A tyrosine sits on a short helix of this target, with acidic side chains to one side and a hydrophobic patch to the other. The protein is a DNA-binding transcriptional regulator with an XRE-family helix-turn-helix domain, from Halarsenatibacter silvermanii, and the binder is a nanobody. Nothing here has been assayed: every structure and every effect on binding is a model's prediction.

Target sequence: MYYYYQKNRLDNLIKHRVERGLTQQDMADYLGMGRSTYQRKEYGENQFLLNESIILMLFFGEPFMDLFGDLFESFARMEVDKNS

Starting nanobody: QVQLVESGGGSVQAGGSLRLSCAASGSTFSTAGMGWFRQAPGKEREGVAALNRIGGSTYYANSVKGRFTVSLDNAKNTVYLQMNSLKPEDTALYYCAAAISLRTLLEGSSSRIYWGQGTQVTVSA

Numbering runs sequentially along each chain, with no antibody scheme. At the outset, the nanobody's Phe29, Ala32, Ile54 and Ile100 surround the target's Tyr30, while its Arg103 and Arg112 pair with the target's Asp29 and Asp26, respectively. Each step mutates the template, the best nanobody so far, and is judged against it.

## Step 1: A32V and T104H

Do A32V and T104H make the association less stable?

Result: Yes, it is predicted to be far less stable.

In CDR1, Ala32 rests against the target's Tyr30, while Thr104 in CDR3 only grazes the target's Asp26. The variant has no reliable pose. Branched valine may crowd the tyrosine, though histidine could also be responsible.

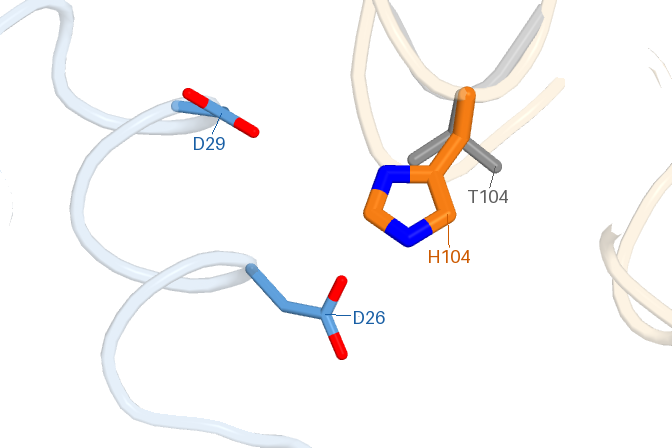
T104H overlaid on the template's pose near target Asp26 and Asp29, with the old side chain gray, the new one orange and target residues blue. The close-ups each come from a single predicted structure, whose polar contacts are dashed; the text counts only contacts that most of the models share.

## Step 2: I54L and R112F

What impact do I54L and R112F have on binding strength?

Result: Predicted strength falls sharply.

Ile54 in CDR2 lies against the target's Tyr30 and Leu31, and Arg112 forms a salt bridge with its Asp26. The variant cannot be placed with confidence. Losing a charge pair seems more disruptive than reshaping a hydrophobic side chain.

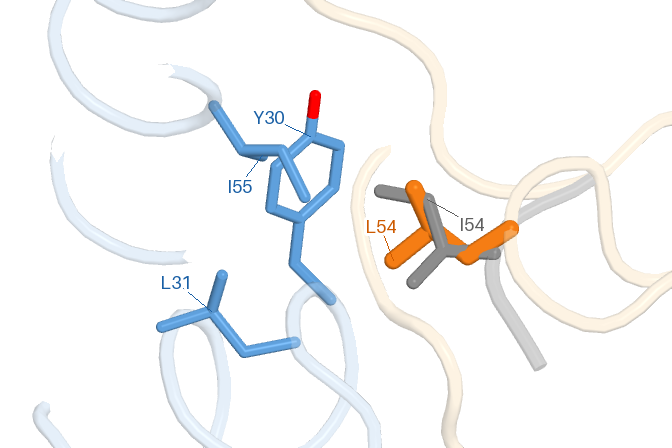
I54L overlaid on the template's pose beside target Tyr30, Leu31 and Ile55.

## Step 3: F29W and A32S

Do F29W and A32S make this a better binder?

Result: Yes, by prediction they do.

Trp29 keeps phenylalanine's backbone hydrogen bond to the target's Tyr30 and its contact with Leu58, and the larger ring also reaches Ile55. Ser32 nestles against that tyrosine as alanine did. Nearby, the nanobody's Asn52 gains a hydrogen bond to the target's Asp29 backbone, and its Ile54 now meets the target's Ile55. Fuller hydrophobic coverage plausibly helps. Both mutations join the template.

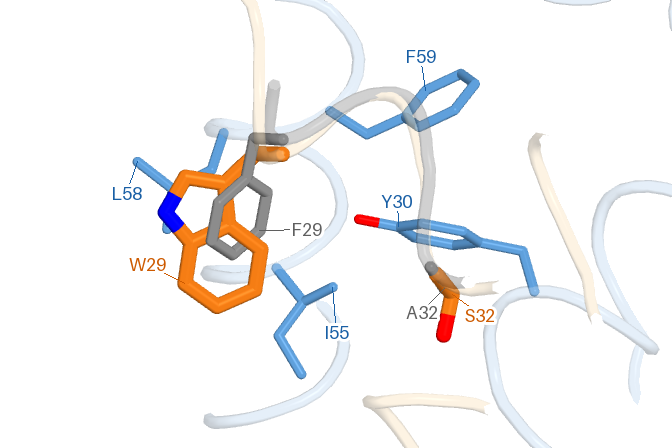
F29W and A32S with target Tyr30, Ile55, Leu58 and Phe59.

## Step 4: S32L and R112L

How does the S32L, R112L variant bind compared with the template?

Result: It is expected to bind much more weakly.

No dependable pose emerges. Leucine may be too bulky for Ser32's spot against the target's Tyr30, and it cannot replace Arg112's salt bridge to the target's Asp26.

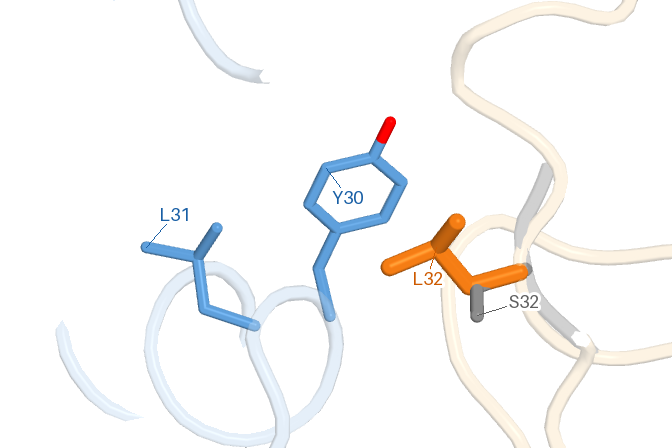
S32L overlaid on the template's pose near target Tyr30 and Leu31.

## Step 5: G55S

If I order the G55S variant, should I expect better or worse binding?

Result: Better; predicted binding improves.

Gly55 in CDR2 makes no lasting contact, whereas serine settles against the target's loop residue Gly32. A glycine leaves its backbone exposed, so a small side chain can probably approach closely. Although the nanobody's Ile100 loses touch with the target's Asp26, G55S is carried forward.

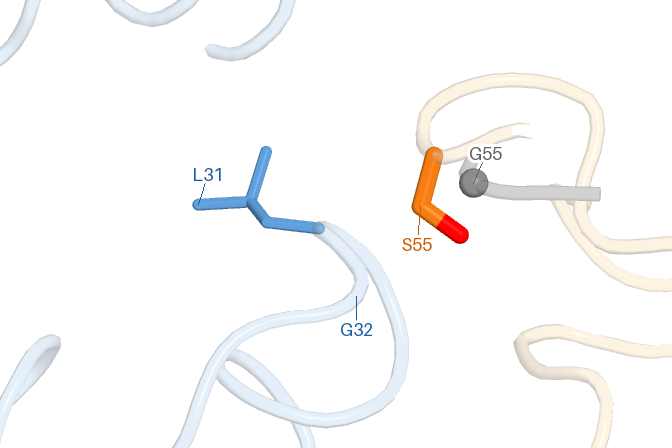
G55S beside target Leu31 and Gly32.

## Step 6: W29F and S30R

Would swapping in W29F and S30R be an upgrade?

Result: No, a predicted downgrade.

Arg30 leans on the target's Phe59, which serine only brushed, but Phe29 gives up the target's Ile55. The new contact may not repay the lost one.

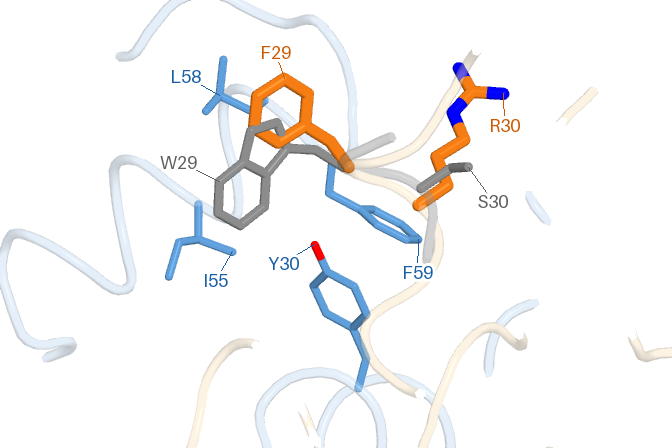
W29F and S30R with target Tyr30, Ile55, Leu58 and Phe59.

## Step 7: T31I and S32P

Do T31I and S32P destabilize the complex?

Result: Yes, its computed stability drops steeply.

Thr31 hardly meets the target's Tyr30, but in the current template Ser32 both touches that residue and hydrogen-bonds to its backbone. Proline cannot donate a hydrogen bond and may distort CDR1. The variant's pose is uncertain, so isoleucine's role is unclear.

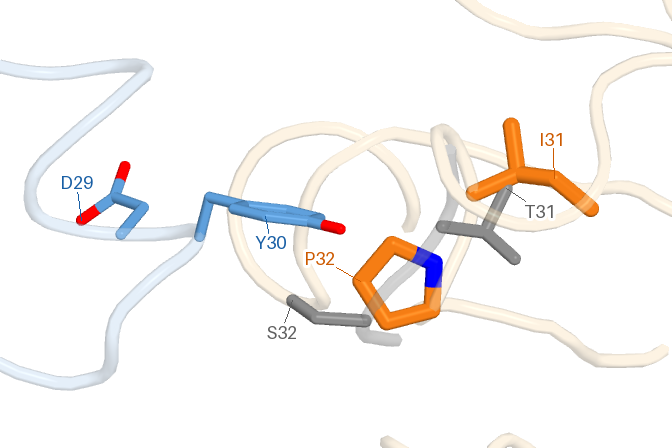
T31I and S32P near target Asp29 and Tyr30.

## Step 8: S32V and S55N

What do S32V and S55N do to binding strength?

Result: It decreases greatly in the model.

Both serines sit snugly, Ser32 on the target's Tyr30 and Ser55 on its Gly32. Enlarging them leaves no trustworthy pose. Valine's reappearance in a large loss suggests that the nanobody's position 32 has little room.

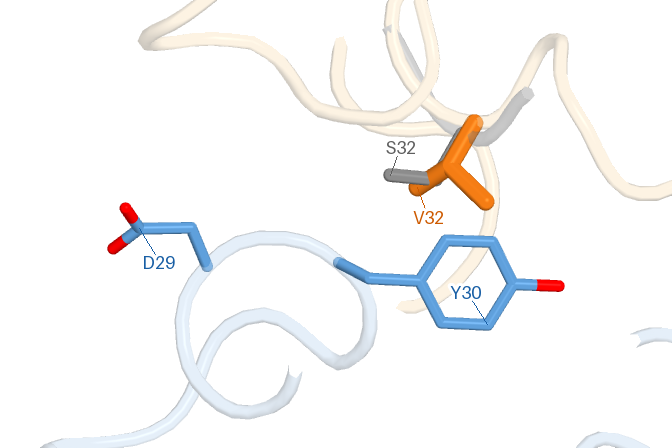
S32V overlaid on the template's pose near target Asp29 and Tyr30.

## Step 9: I54L and I100M

Is the nanobody a better binder with I54L and I100M?

Result: No, it is predicted to be about the same.

Leu54 keeps isoleucine's contacts with the target's Tyr30, Leu31 and Ile55, which points toward R112F as the trouble in step 2. In CDR3, Ile100 now touches the target's Tyr30 and Phe59, and Met100 adds Leu22 and Asp26. The contacts don't explain why this brings no gain. The template stays.

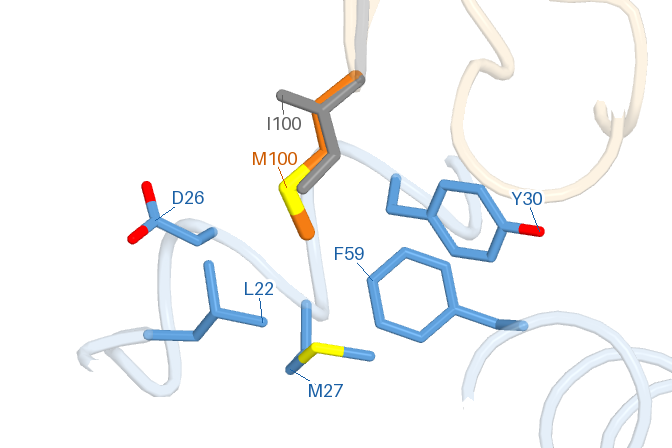
I100M among target Leu22, Asp26, Tyr30 and Phe59.

## Step 10: R103W and R112I

How does the R103W, R112I variant compare with the template?

Result: Its modelled binding is far weaker.

Arg103 lies along the target's Asp29 and forms a salt bridge with it, while Arg112 by now only skims the target's Asp26. Without them, no convincing pose is found. Two hydrophobic side chains are probably poor company for this acidic edge.

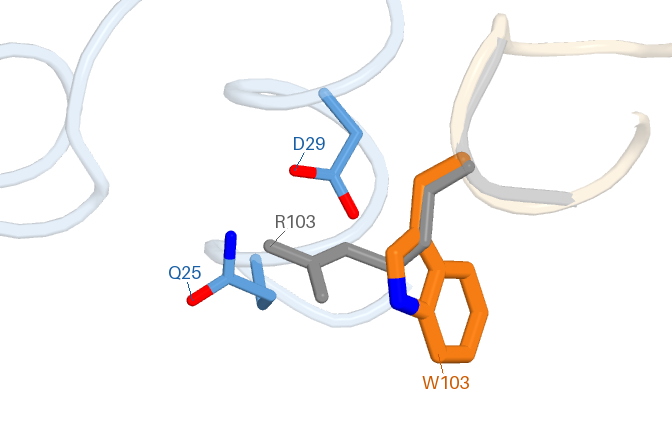
R103W overlaid on the template's pose near target Gln25 and Asp29.

## Step 11: R103K

Would an R103K nanobody bind better or worse?

Result: Neither; the prediction is about the same.

Lysine still rests on the target's Asp29 and stays positive, but the salt bridge disappears. That particular bond therefore seems dispensable. The template keeps Arg103.

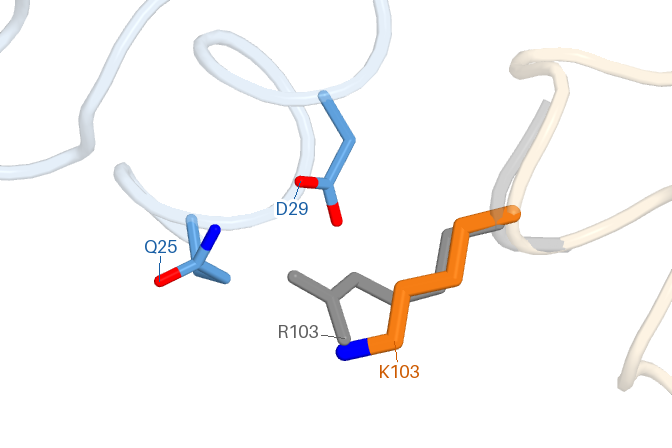
R103K beside target Gln25 and Asp29.

## Step 12: N52D and R112S

Suppose we swap in N52D and R112S: is that an upgrade?

Result: No, a major downgrade is predicted.

Asn52 in CDR2 hydrogen-bonds to the backbone of the target's Asp29 and Tyr30. Aspartate lacks the amide donor and brings negative charge toward an acidic surface, which could explain why no firm pose results. Removing Arg112 may matter too, despite its faint contact.

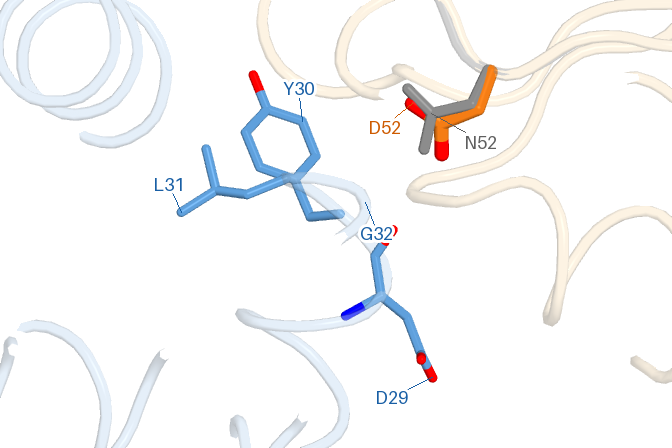
N52D overlaid on the template's pose near target Asp29, Tyr30, Leu31 and Gly32.

## Step 13: I100F and S110E

Do I100F and S110E make the association less stable?

Result: No, it is predicted to become more stable.

Phe100 spans the target's Leu22, Asp26, Tyr30 and Phe59, where isoleucine reached only the last two. Methionine touched the same four without benefit, so a rigid, flat ring may fit better. Position 110 makes no consistent contact as serine or glutamate, though an indirect contribution remains possible. Both mutations enter the template.

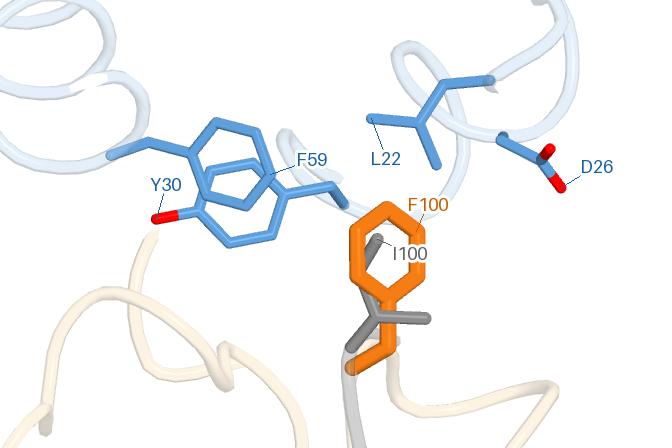
I100F among target Leu22, Asp26, Tyr30 and Phe59.

## Step 14: W29Y and S32F

How do W29Y and S32F affect binding strength?

Result: Computed strength drops dramatically.

The variant has no credible pose. Tyrosine may cover the target's Ile55 and Leu58 less well than Trp29 does. At the nanobody's position 32, phenylalanine removes the hydrogen-bonding hydroxyl and probably collides with the target's Tyr30.

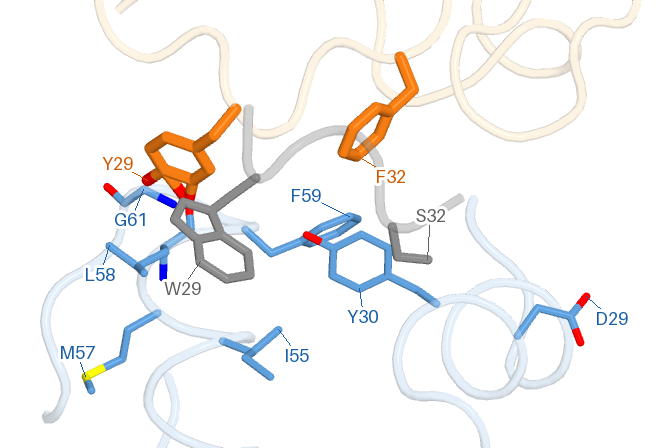
W29Y and S32F with target Tyr30, Ile55, Leu58 and Phe59.

## Step 15: S32A and S55R

Do S32A and S55R yield a better binder?

Result: No, a worse one by prediction.

Arg55 keeps contact with the target's Gly32, adds a hydrogen bond to its backbone and forms a salt bridge with the target's Glu52. Ala32 still touches the target's Tyr30 but loses serine's hydrogen bond. That sheltered bond may be worth more than arginine's new ones, or pinning down a long side chain may be costly.

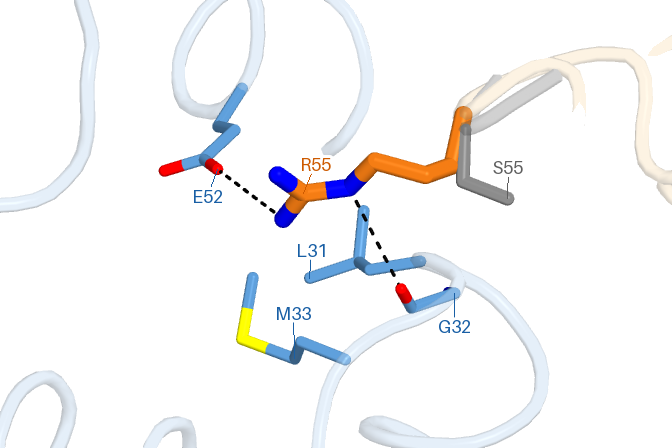
S55R with target Leu31, Gly32, Met33 and Glu52.

## Step 16: W29F and N52R

How does the W29F, N52R variant bind relative to the template?

Result: It is expected to bind far more weakly.

Phe29 again falls short of the target's Ile55. Arg52 keeps the hydrogen bond to the target's Asp29 backbone but drops the one to Tyr30. It also moves onto the target's Gly32, which the nanobody's Ser55 no longer touches, suggesting that arginine crowds its neighbor out.

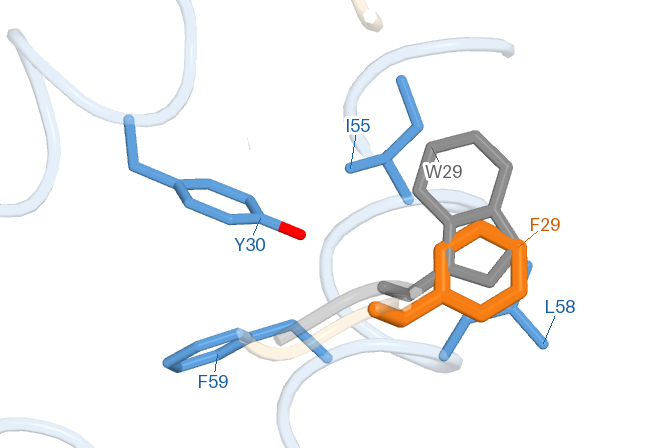
W29F with target Tyr30, Ile55, Leu58 and Phe59.

## Step 17: W29F and F100I

Should I expect better or worse binding from W29F with F100I?

Result: Worse; predicted binding drops.

Both positions return to their starting residues. Phe29 loses the target's Ile55, and Ile100 loses its Asp26 while keeping Leu22, Tyr30 and Phe59. The larger rings seem to fill this surface better, though their effects can't be separated here.

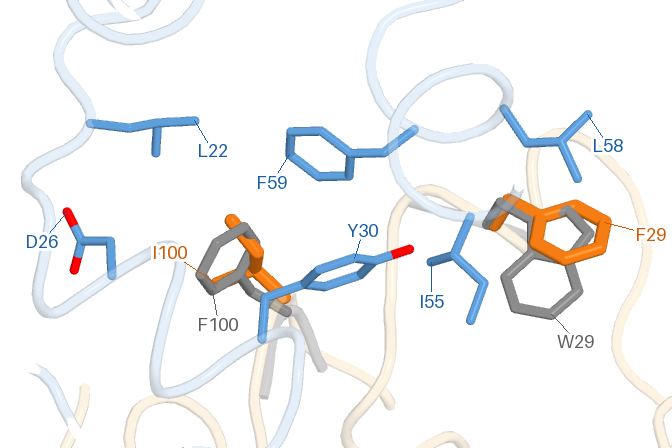
W29F and F100I with target Leu22, Asp26, Tyr30, Ile55, Leu58 and Phe59.

## Step 18: F100R

Would F100R be an upgrade for binding?

Result: No, the model predicts a large downgrade.

Phenylalanine presses against the target's Leu22, Asp26, Tyr30 and Phe59, while arginine only grazes them. Despite the aspartate, this mostly hydrophobic niche appears to favor a ring over a charge.

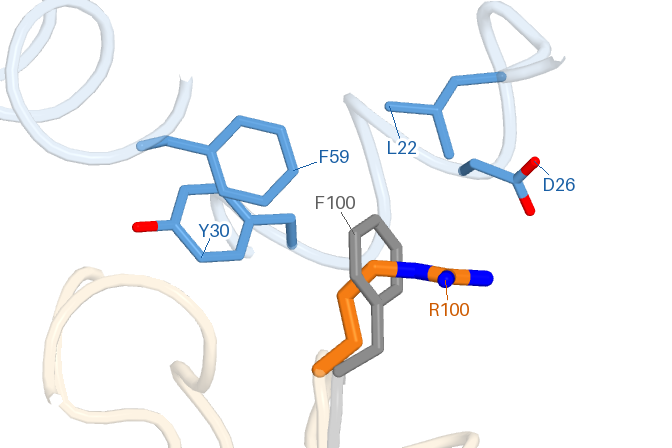
F100R among target Leu22, Asp26, Tyr30 and Phe59.

## What this target wants

The best design is the template from step 13, carrying F29W, A32S, G55S, I100F and S110E. It is predicted to bind far better than the start, with a confidently modelled interface.

Final nanobody: QVQLVESGGGSVQAGGSLRLSCAASGSTWSTSGMGWFRQAPGKEREGVAALNRISGSTYYANSVKGRFTVSLDNAKNTVYLQMNSLKPEDTALYYCAAAFSLRTLLEGSESRIYWGQGTQVTVSA

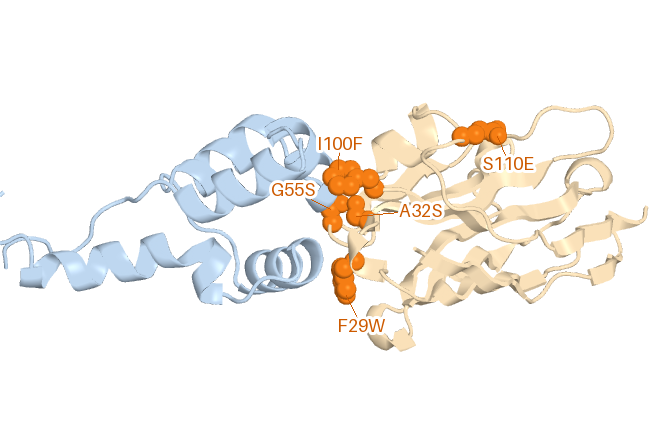
The final complex, with the target pale blue, the nanobody pale orange and side chains that differ from the start as orange spheres.

The predictions favor enclosing the target's Tyr30 with large hydrophobic side chains: the nanobody's Trp29 reaching toward the target's Ile55 and Leu58, Phe100 covering its Leu22 and Phe59, and isoleucine or leucine at nanobody position 54. They also favor compact polar residues close to the target's backbone: Ser32 and Asn52 for hydrogen bonds, and Ser55 against the target's Gly32. Facing the target's Asp29, arginine and lysine serve about equally at nanobody position 103.

They argue against arginine at nanobody position 100. Anything larger than serine at 32, a charge at 52 and replacing Arg112 also look risky, although each was tried only alongside another mutation.